The target is 6,7-dimethyl-8-ribityllumazine synthase from Akkermansiaceae, an enzyme of riboflavin biosynthesis. The site is a largely helical surface with an adjoining loop, mixing charged, polar and hydrophobic side chains.

Target sequence: MSSARITIVASRYNEQYTDALIENCIQELDIIMPGTRIEIVRVPGAYEVPVAVKRSIVLADKQPRVVIALGVIIKGSTDHADLIGASVTHSLQQIALDTLVPVIHEVILVNDEKQAFARCIGSALNRGREAARAATAMLELIEQPK

Starting binder, an antibody Fv: VH: QVQLVQSGAEVKKPGSSVKVSCKASGYDVLLAFIHWVRQAPGQGLEWIGYIDALAGVTEYNQKFKDKATITADESTNTAYMELSSLRSEDTAVYYCARQVLQALYWGQGTLVTVSS VL: DIQMTQSPSTLSASVGDRVTITCSASSSVYSVHWYQQKPGKAPKLLIYTTDKLESGVPARFSGSGSGTEFTLTISSLQPDDFATYYCHQSRNGRSTFGQGTKVEVK

Co-folded model of the target and the binder:
Amino acid sequence: MSSARITIVASRYNEQYTDALIENCIQELDIIMPGTRIEIVRVPGAYEVPVAVKRSIVLADKQPRVVIALGVIIKGSTDHADLIGASVTHSLQQIALDTLVPVIHEVILVNDEKQAFARCIGSALNRGREAARAATAMLELIEQPK
Amino acid sequence: QVQLVQSGAEVKKPGSSVKVSCKASGYDVLLAFIHWVRQAPGQGLEWIGYIDALAGVTEYNQKFKDKATITADESTNTAYMELSSLRSEDTAVYYCARQVLQALYWGQGTLVTVSS
Amino acid sequence: DIQMTQSPSTLSASVGDRVTITCSASSSVYSVHWYQQKPGKAPKLLIYTTDKLESGVPARFSGSGSGTEFTLTISSLQPDDFATYYCHQSRNGRSTFGQGTKVEVK
């Protein structure tokens, strides 16, 4: 079994949900790829995630094979959440294209705490587990010659 | 204030069933996993299972899969555990617990005594 | 399922002692949680996610570890600390508990 290096970059804001995303992601990675080396980087909020992802790729002593970006944005009554979500999504895709390191984007935007629970904590629609599965699929892809 | 309050102690005969309730207050039973754990006299803690009420999903310790049934009722904000085919070995304190970040916050416990 | 083994099973100590309880998992776990239980009472959360102190728990309690080996430490034992302690893991949503460590008066 390969000892792959995965970096998780996760925001702190909405910590009860973001901590659960991390735990579910790690637990699923352990099921799919036991023994995977995981490094975790925490940042204040979703807006800070892209710079930490880029630093984790560009400035690391040993480059991660995949980065998983995790965060939770709960919409309020303003467009602020949508603007942050769009900025993060664009930046994360650009980092992946620039570095050729896959970046799994699960900085999620939800409308309320029921959606946050279902996506971060619940058993049926868990985005942390989906992030692990996507990371594994990308590892398999990039480990293949050609 | 966030609490789990369980139903009172039960004395049952072998072969019967019991349904223990666990009423949540201060939060919505749909927004937490509710676990059930037993503790036989003088013994340690033994996990029975949990319910994810929002998704309608249950998970059980294999030992209790044919013994325990865990349900929840949104309208009363209450979780339940039913034990069937009771035997003297089922005498224990039964706890419900609310999960937060995989850790547990416990109700006060319900003593179920099974005697002939 | 992952078996959790605590050591020691019983520990005799005096007020002021440093107390260390270990918990060994049969295979790697993400984290463990620690509970205190007094006779006739429900377990009470002390430490969650290996090393995070629950609100209202005195700072003399601390946790550490990773992989398969985890430790609960009481830096200076107080009279209120005589109780039974349990570790808990929940990998894959399947919880198991250590068998317990009783801390009693020397």

Heavy- and light-chain residues carry the prefixes H: and L: and are numbered sequentially along each chain; unprefixed residues belong to the target. However plausible they seem, all structures and binding effects here are computed, not measured. Each candidate makes one substitution in the incumbent, the best design so far.

The first candidate has arginine in place of H:Asp52, a CDR-H2 residue that hydrogen-bonds to Ser123, including its backbone. Once arginine is introduced, the predicted interaction weakens sharply, and no reliable pose emerges. A short carboxylate suits a close approach to a loop backbone, which a long, positive side chain probably cannot reproduce.

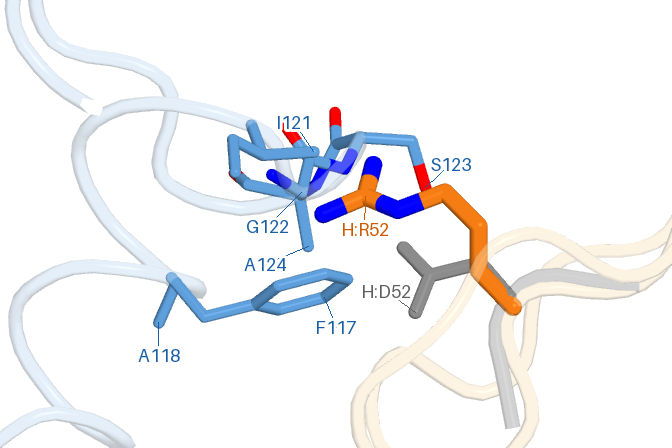
Arginine in place of H:Asp52, laid onto the earlier design's pose near Phe117 and the Gly122–Ala124 loop, with the old side chain gray, the new one orange and target residues blue. Only one of the repeated predictions is pictured each time, with dashes for its possible hydrogen bonds; the text counts only contacts that most of the models share.

The next candidate puts tyrosine in place of L:Ser90, which grazes Gln27 from CDR-L3. Against the incumbent, predicted binding is a tie. Tyrosine also only grazes Gln27, so the ring apparently finds little to engage, although elsewhere H:Phe33 gains contact with Ser123. Serine stays.

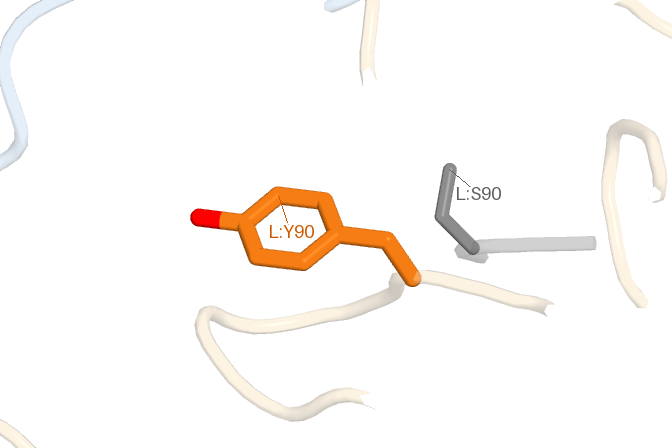
Tyrosine in place of L:Ser90, with no target residue near enough to draw.

Further along CDR-L3, isoleucine is tried in place of L:Arg94, which has no lasting contact with the target. The substitution leaves the modelled association essentially unaltered. Isoleucine makes no lasting contact either, suggesting that charge matters little here, and it is not retained.

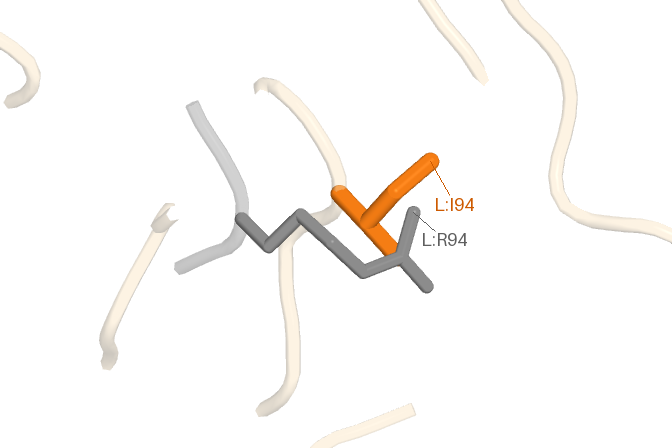
Isoleucine in place of L:Arg94, with no target residue in drawing range.

In the same loop, glycine goes in place of L:Asn92, which rests against Ile31. The predicted verdict on binding is steady. Glycine gives up the contact, so the polar amide probably gains little from its hydrophobic neighbor. The incumbent stands.

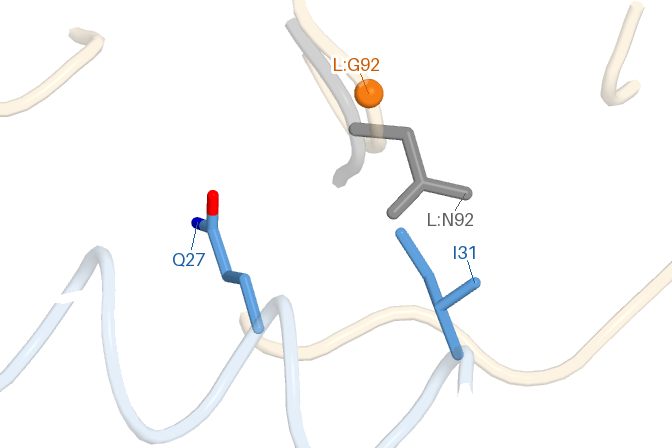
Glycine in place of L:Asn92, beside Gln27 and Ile31.

Another candidate has asparagine in place of L:Tyr30, whose ring lies on Glu23 and Ile26 from CDR-L1. In predicted binding, this is neither a gain nor a loss. Asparagine meets Gln27 instead, perhaps trading one modest contact for another, and tyrosine is kept.

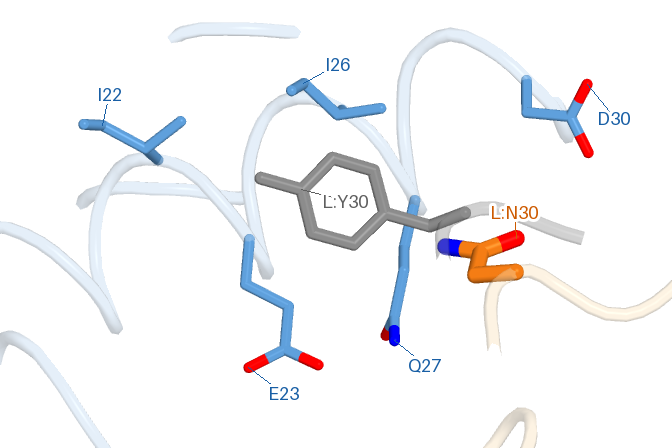
Asparagine in place of L:Tyr30, near Glu23, Ile26 and Gln27.

In CDR-H3, phenylalanine is tried in place of H:Gln102, which only brushes Glu23 and Gln27. With this substitution, the predicted interaction strengthens. The ring packs against both residues, and H:Phe33 gains contact with Ser123. Glutamate and glutamine have nonpolar methylene groups beneath their polar tips, and a flat ring likely covers these well. This candidate becomes the incumbent.

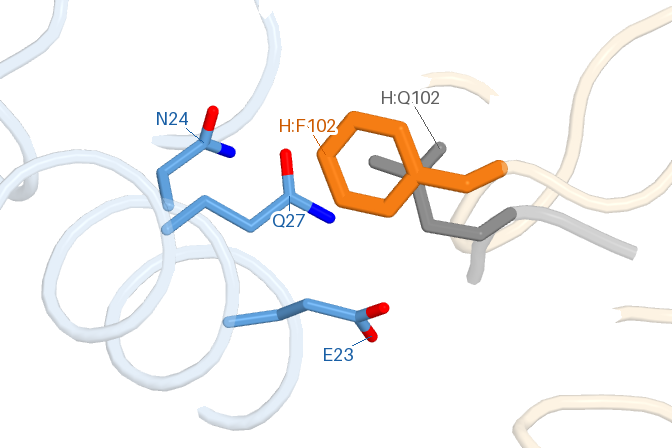
Phenylalanine in place of H:Gln102, with Glu23, Asn24 and Gln27.

Leucine then goes in place of H:Phe102, the ring lying on Glu23 and Gln27. In modelled binding, the advantage goes to the incumbent. Leucine scarcely reaches either residue, much like the original glutamine. Hydrophobicity alone seems insufficient without the reach and broad face of a ring.

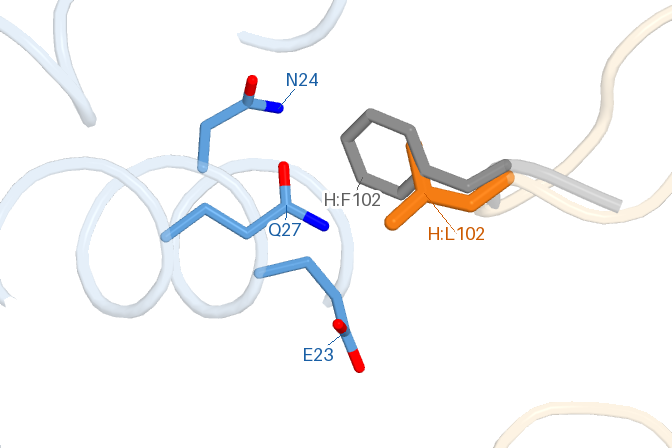
Leucine in place of H:Phe102, with Glu23, Asn24 and Gln27.

The next substitution is alanine in place of H:Leu31, which sits against Lys114 and Phe117 from CDR-H1. Relative to the incumbent, it greatly weakens the predicted association, and the binder has no dependable pose. A methyl group is presumably too small to cover the phenyl ring and the aliphatic stem of the lysine.

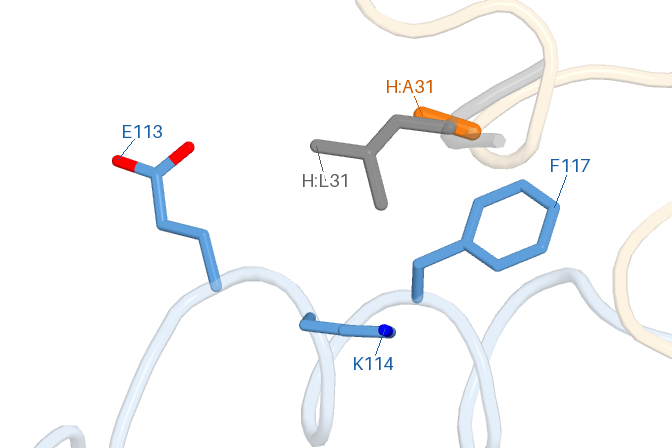
Alanine in place of H:Leu31, near Glu113, Lys114 and Phe117.

Back in CDR-H3, tyrosine is put in place of H:Leu101, which nestles against Asp19 and Ala20. By the prediction, binding worsens. Tyrosine contacts Gln16 and Asp19 but leaves Ala20. H:Phe33 loses Ser123, H:Phe102 loses Gln27, and the incumbent's salt bridge between H:Glu74 and Lys114 disappears. The ring may be too large for the space over Ala20, shifting the binder. Leucine stays.

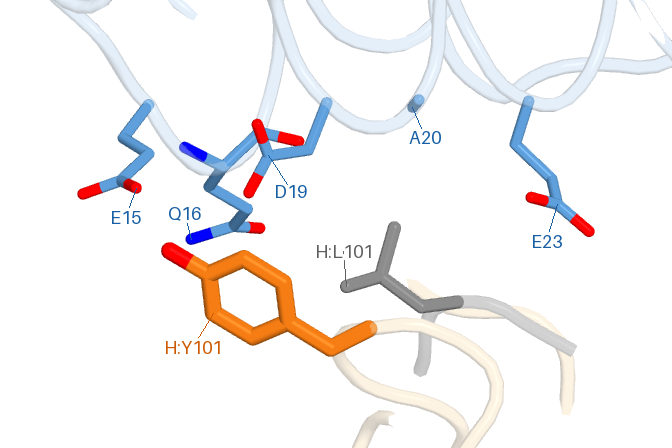
Tyrosine in place of H:Leu101, near Gln16, Asp19 and Ala20.

Another candidate has arginine in place of H:Leu31, the partner of Lys114 and Phe117. In predicted binding, it is a large step backward from the incumbent. Arginine merely skims Glu113, Lys114 and Phe117, and the H:Glu74 salt bridge is lost. A positive charge beside lysine may be unfavorable; together with the alanine result, this suggests a need for nonpolar bulk. Leucine is kept.

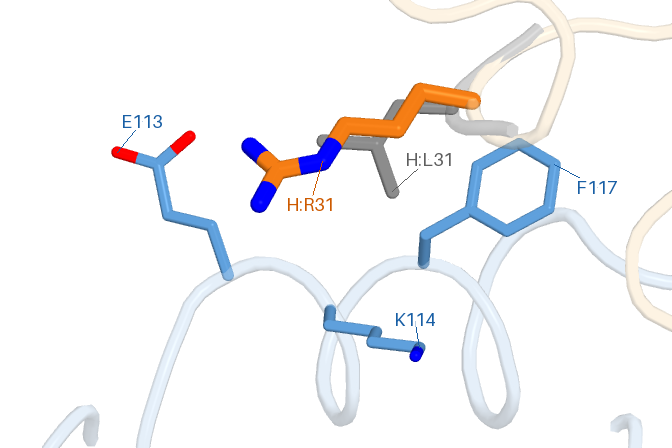
Arginine in place of H:Leu31, near Glu113, Lys114 and Phe117.

Also in CDR-H1, isoleucine is tried in place of H:Phe33, which spans Phe117, Ile121, Gly122 and Ser123. Once it is introduced, the computed interaction strengthens. Isoleucine keeps only the Ile121 contact. H:Phe102 gains Asn24, while the H:Glu74 salt bridge and the packing of L:Asn92 on Ile31 are lost. These contacts do not readily explain the gain, though a smaller side chain may let the binder seat differently. This candidate is the new incumbent.

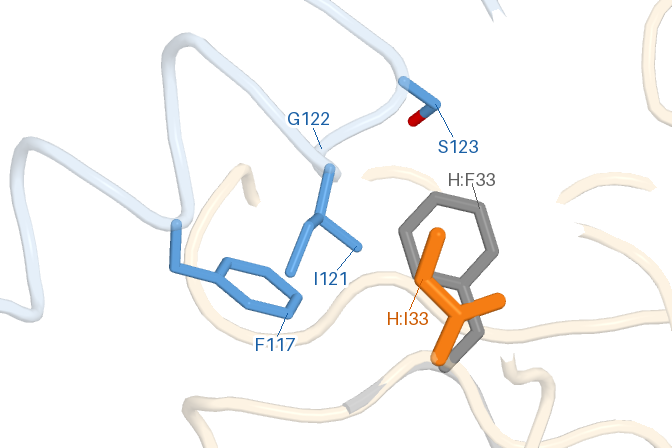
Isoleucine in place of H:Phe33, with Phe117, Ile121, Gly122 and Ser123.

In CDR-L3, phenylalanine goes in place of L:Asn92, which now only grazes Ile31 and Arg129. Against the incumbent, the predicted advantage goes to the candidate. The new residue packs against Asn24, Gln27, Glu28, Ile31 and Arg129, and backbone hydrogen bonds link both it and L:Ser90 to Gln27. The ring probably fills space that asparagine leaves unused, which would also explain why glycine costs so little. The substitution is carried forward.

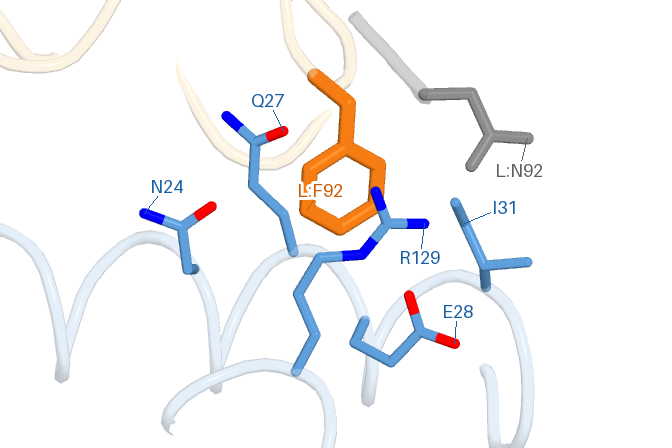
Phenylalanine in place of L:Asn92, among Asn24, Gln27, Glu28, Ile31 and Arg129.

In CDR-H2, tryptophan is put in place of H:Tyr50, which lightly touches Ser123. The modelled association remains about the same. Tryptophan packs against Ser123, as H:Asp52 now does too, but H:Ile33 loses Ile121. The changes may offset one another, and tyrosine stays.

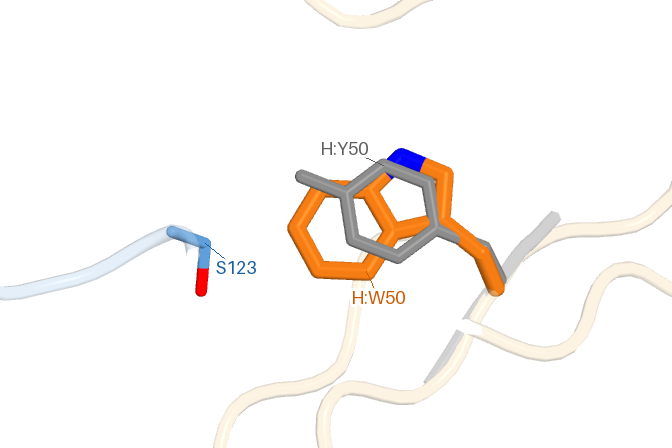
Tryptophan in place of H:Tyr50, beside Ser123.

Threonine is then tried in place of H:Tyr50, again starting from that light contact with Ser123. The predicted verdict is that binding worsens. Threonine has no persistent target contact, and H:Ile33 moves from Ile121 to Phe117. Since tryptophan also costs the Ile121 contact without a net penalty, the likelier cause is the loss of aromatic bulk, which may support neighboring side chains. The incumbent stands.

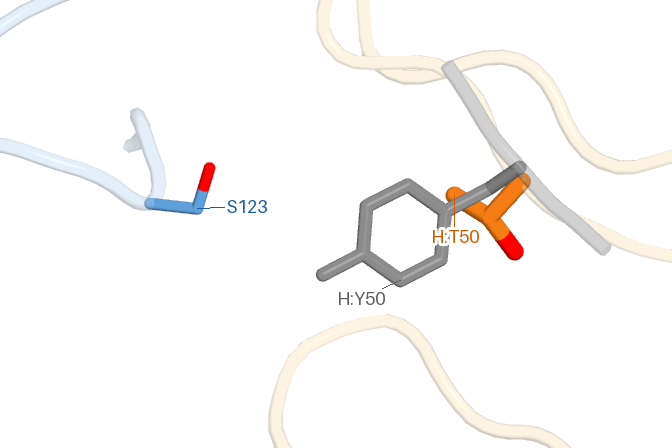
Threonine in place of H:Tyr50, beside Ser123.

The next candidate has tyrosine in place of H:Phe102, which now covers Glu23, Asn24 and Gln27. In predicted binding, it neither gains nor loses relative to the incumbent. Tyrosine preserves the packing and adds hydrogen bonds to Asn24 and Arg129. These may only repay the cost of removing polar groups from water, leaving the ring as the useful feature. Phenylalanine is retained.

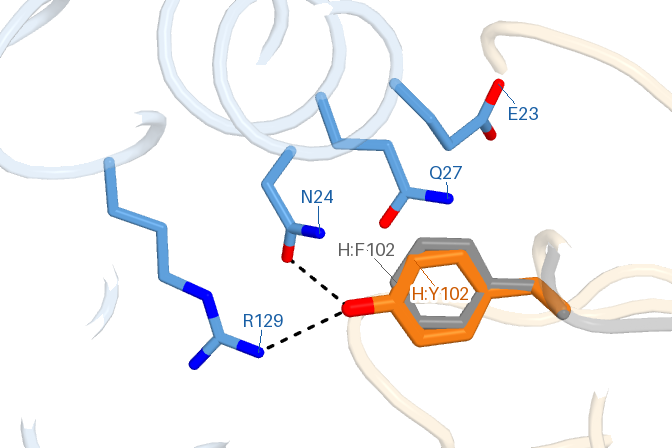
Tyrosine in place of H:Phe102, with Glu23, Asn24, Gln27 and Arg129.

The best design overall therefore carries phenylalanine in place of H:Gln102, isoleucine in place of H:Phe33 and phenylalanine in place of L:Asn92. It is predicted to bind far better than the starting antibody, with a confidently modelled interface.

Final sequence: VH: QVQLVQSGAEVKKPGSSVKVSCKASGYDVLLAIIHWVRQAPGQGLEWIGYIDALAGVTEYNQKFKDKATITADESTNTAYMELSSLRSEDTAVYYCARQVLFALYWGQGTLVTVSS VL: DIQMTQSPSTLSASVGDRVTITCSASSSVYSVHWYQQKPGKAPKLLIYTTDKLESGVPARFSGSGSGTEFTLTISSLQPDDFATYYCHQSRFGRSTFGQGTKVEVK

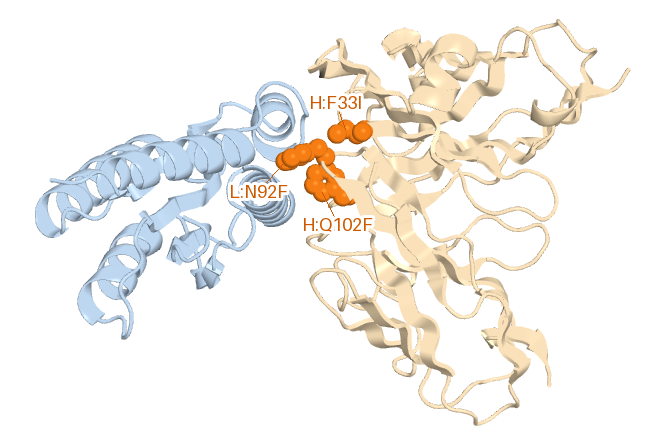
The whole final complex, with the target pale blue, the binder pale orange and the side chains that differ from the start as orange spheres.

For this target, the predictions favor aromatic rings against the helical stretch from Glu23 to Ile31: phenylalanine or tyrosine at H:102, and phenylalanine at L:92. Around Lys114, Phe117 and the neighboring loop, they favor leucine at H:31, isoleucine over phenylalanine at H:33, an aromatic residue at H:50, and aspartate at H:52 to hydrogen-bond with Ser123. Leucine is preferred to tyrosine at H:101, over Asp19 and Ala20. The modelled interface also includes H:Leu54 against Lys114 and Phe117, and a salt bridge from L:Arg91 to Asp30, though neither binder residue is varied.

The substitutions most to be avoided, by these predictions, are alanine or arginine at H:31 and arginine at H:52, followed by tyrosine at H:101, leucine at H:102 and threonine at H:50. Those tried at L:30, L:90 and L:94 make little predicted difference. Throughout, a side chain whose size and shape suit its patch of the target appears to matter more than a longer list of contacts.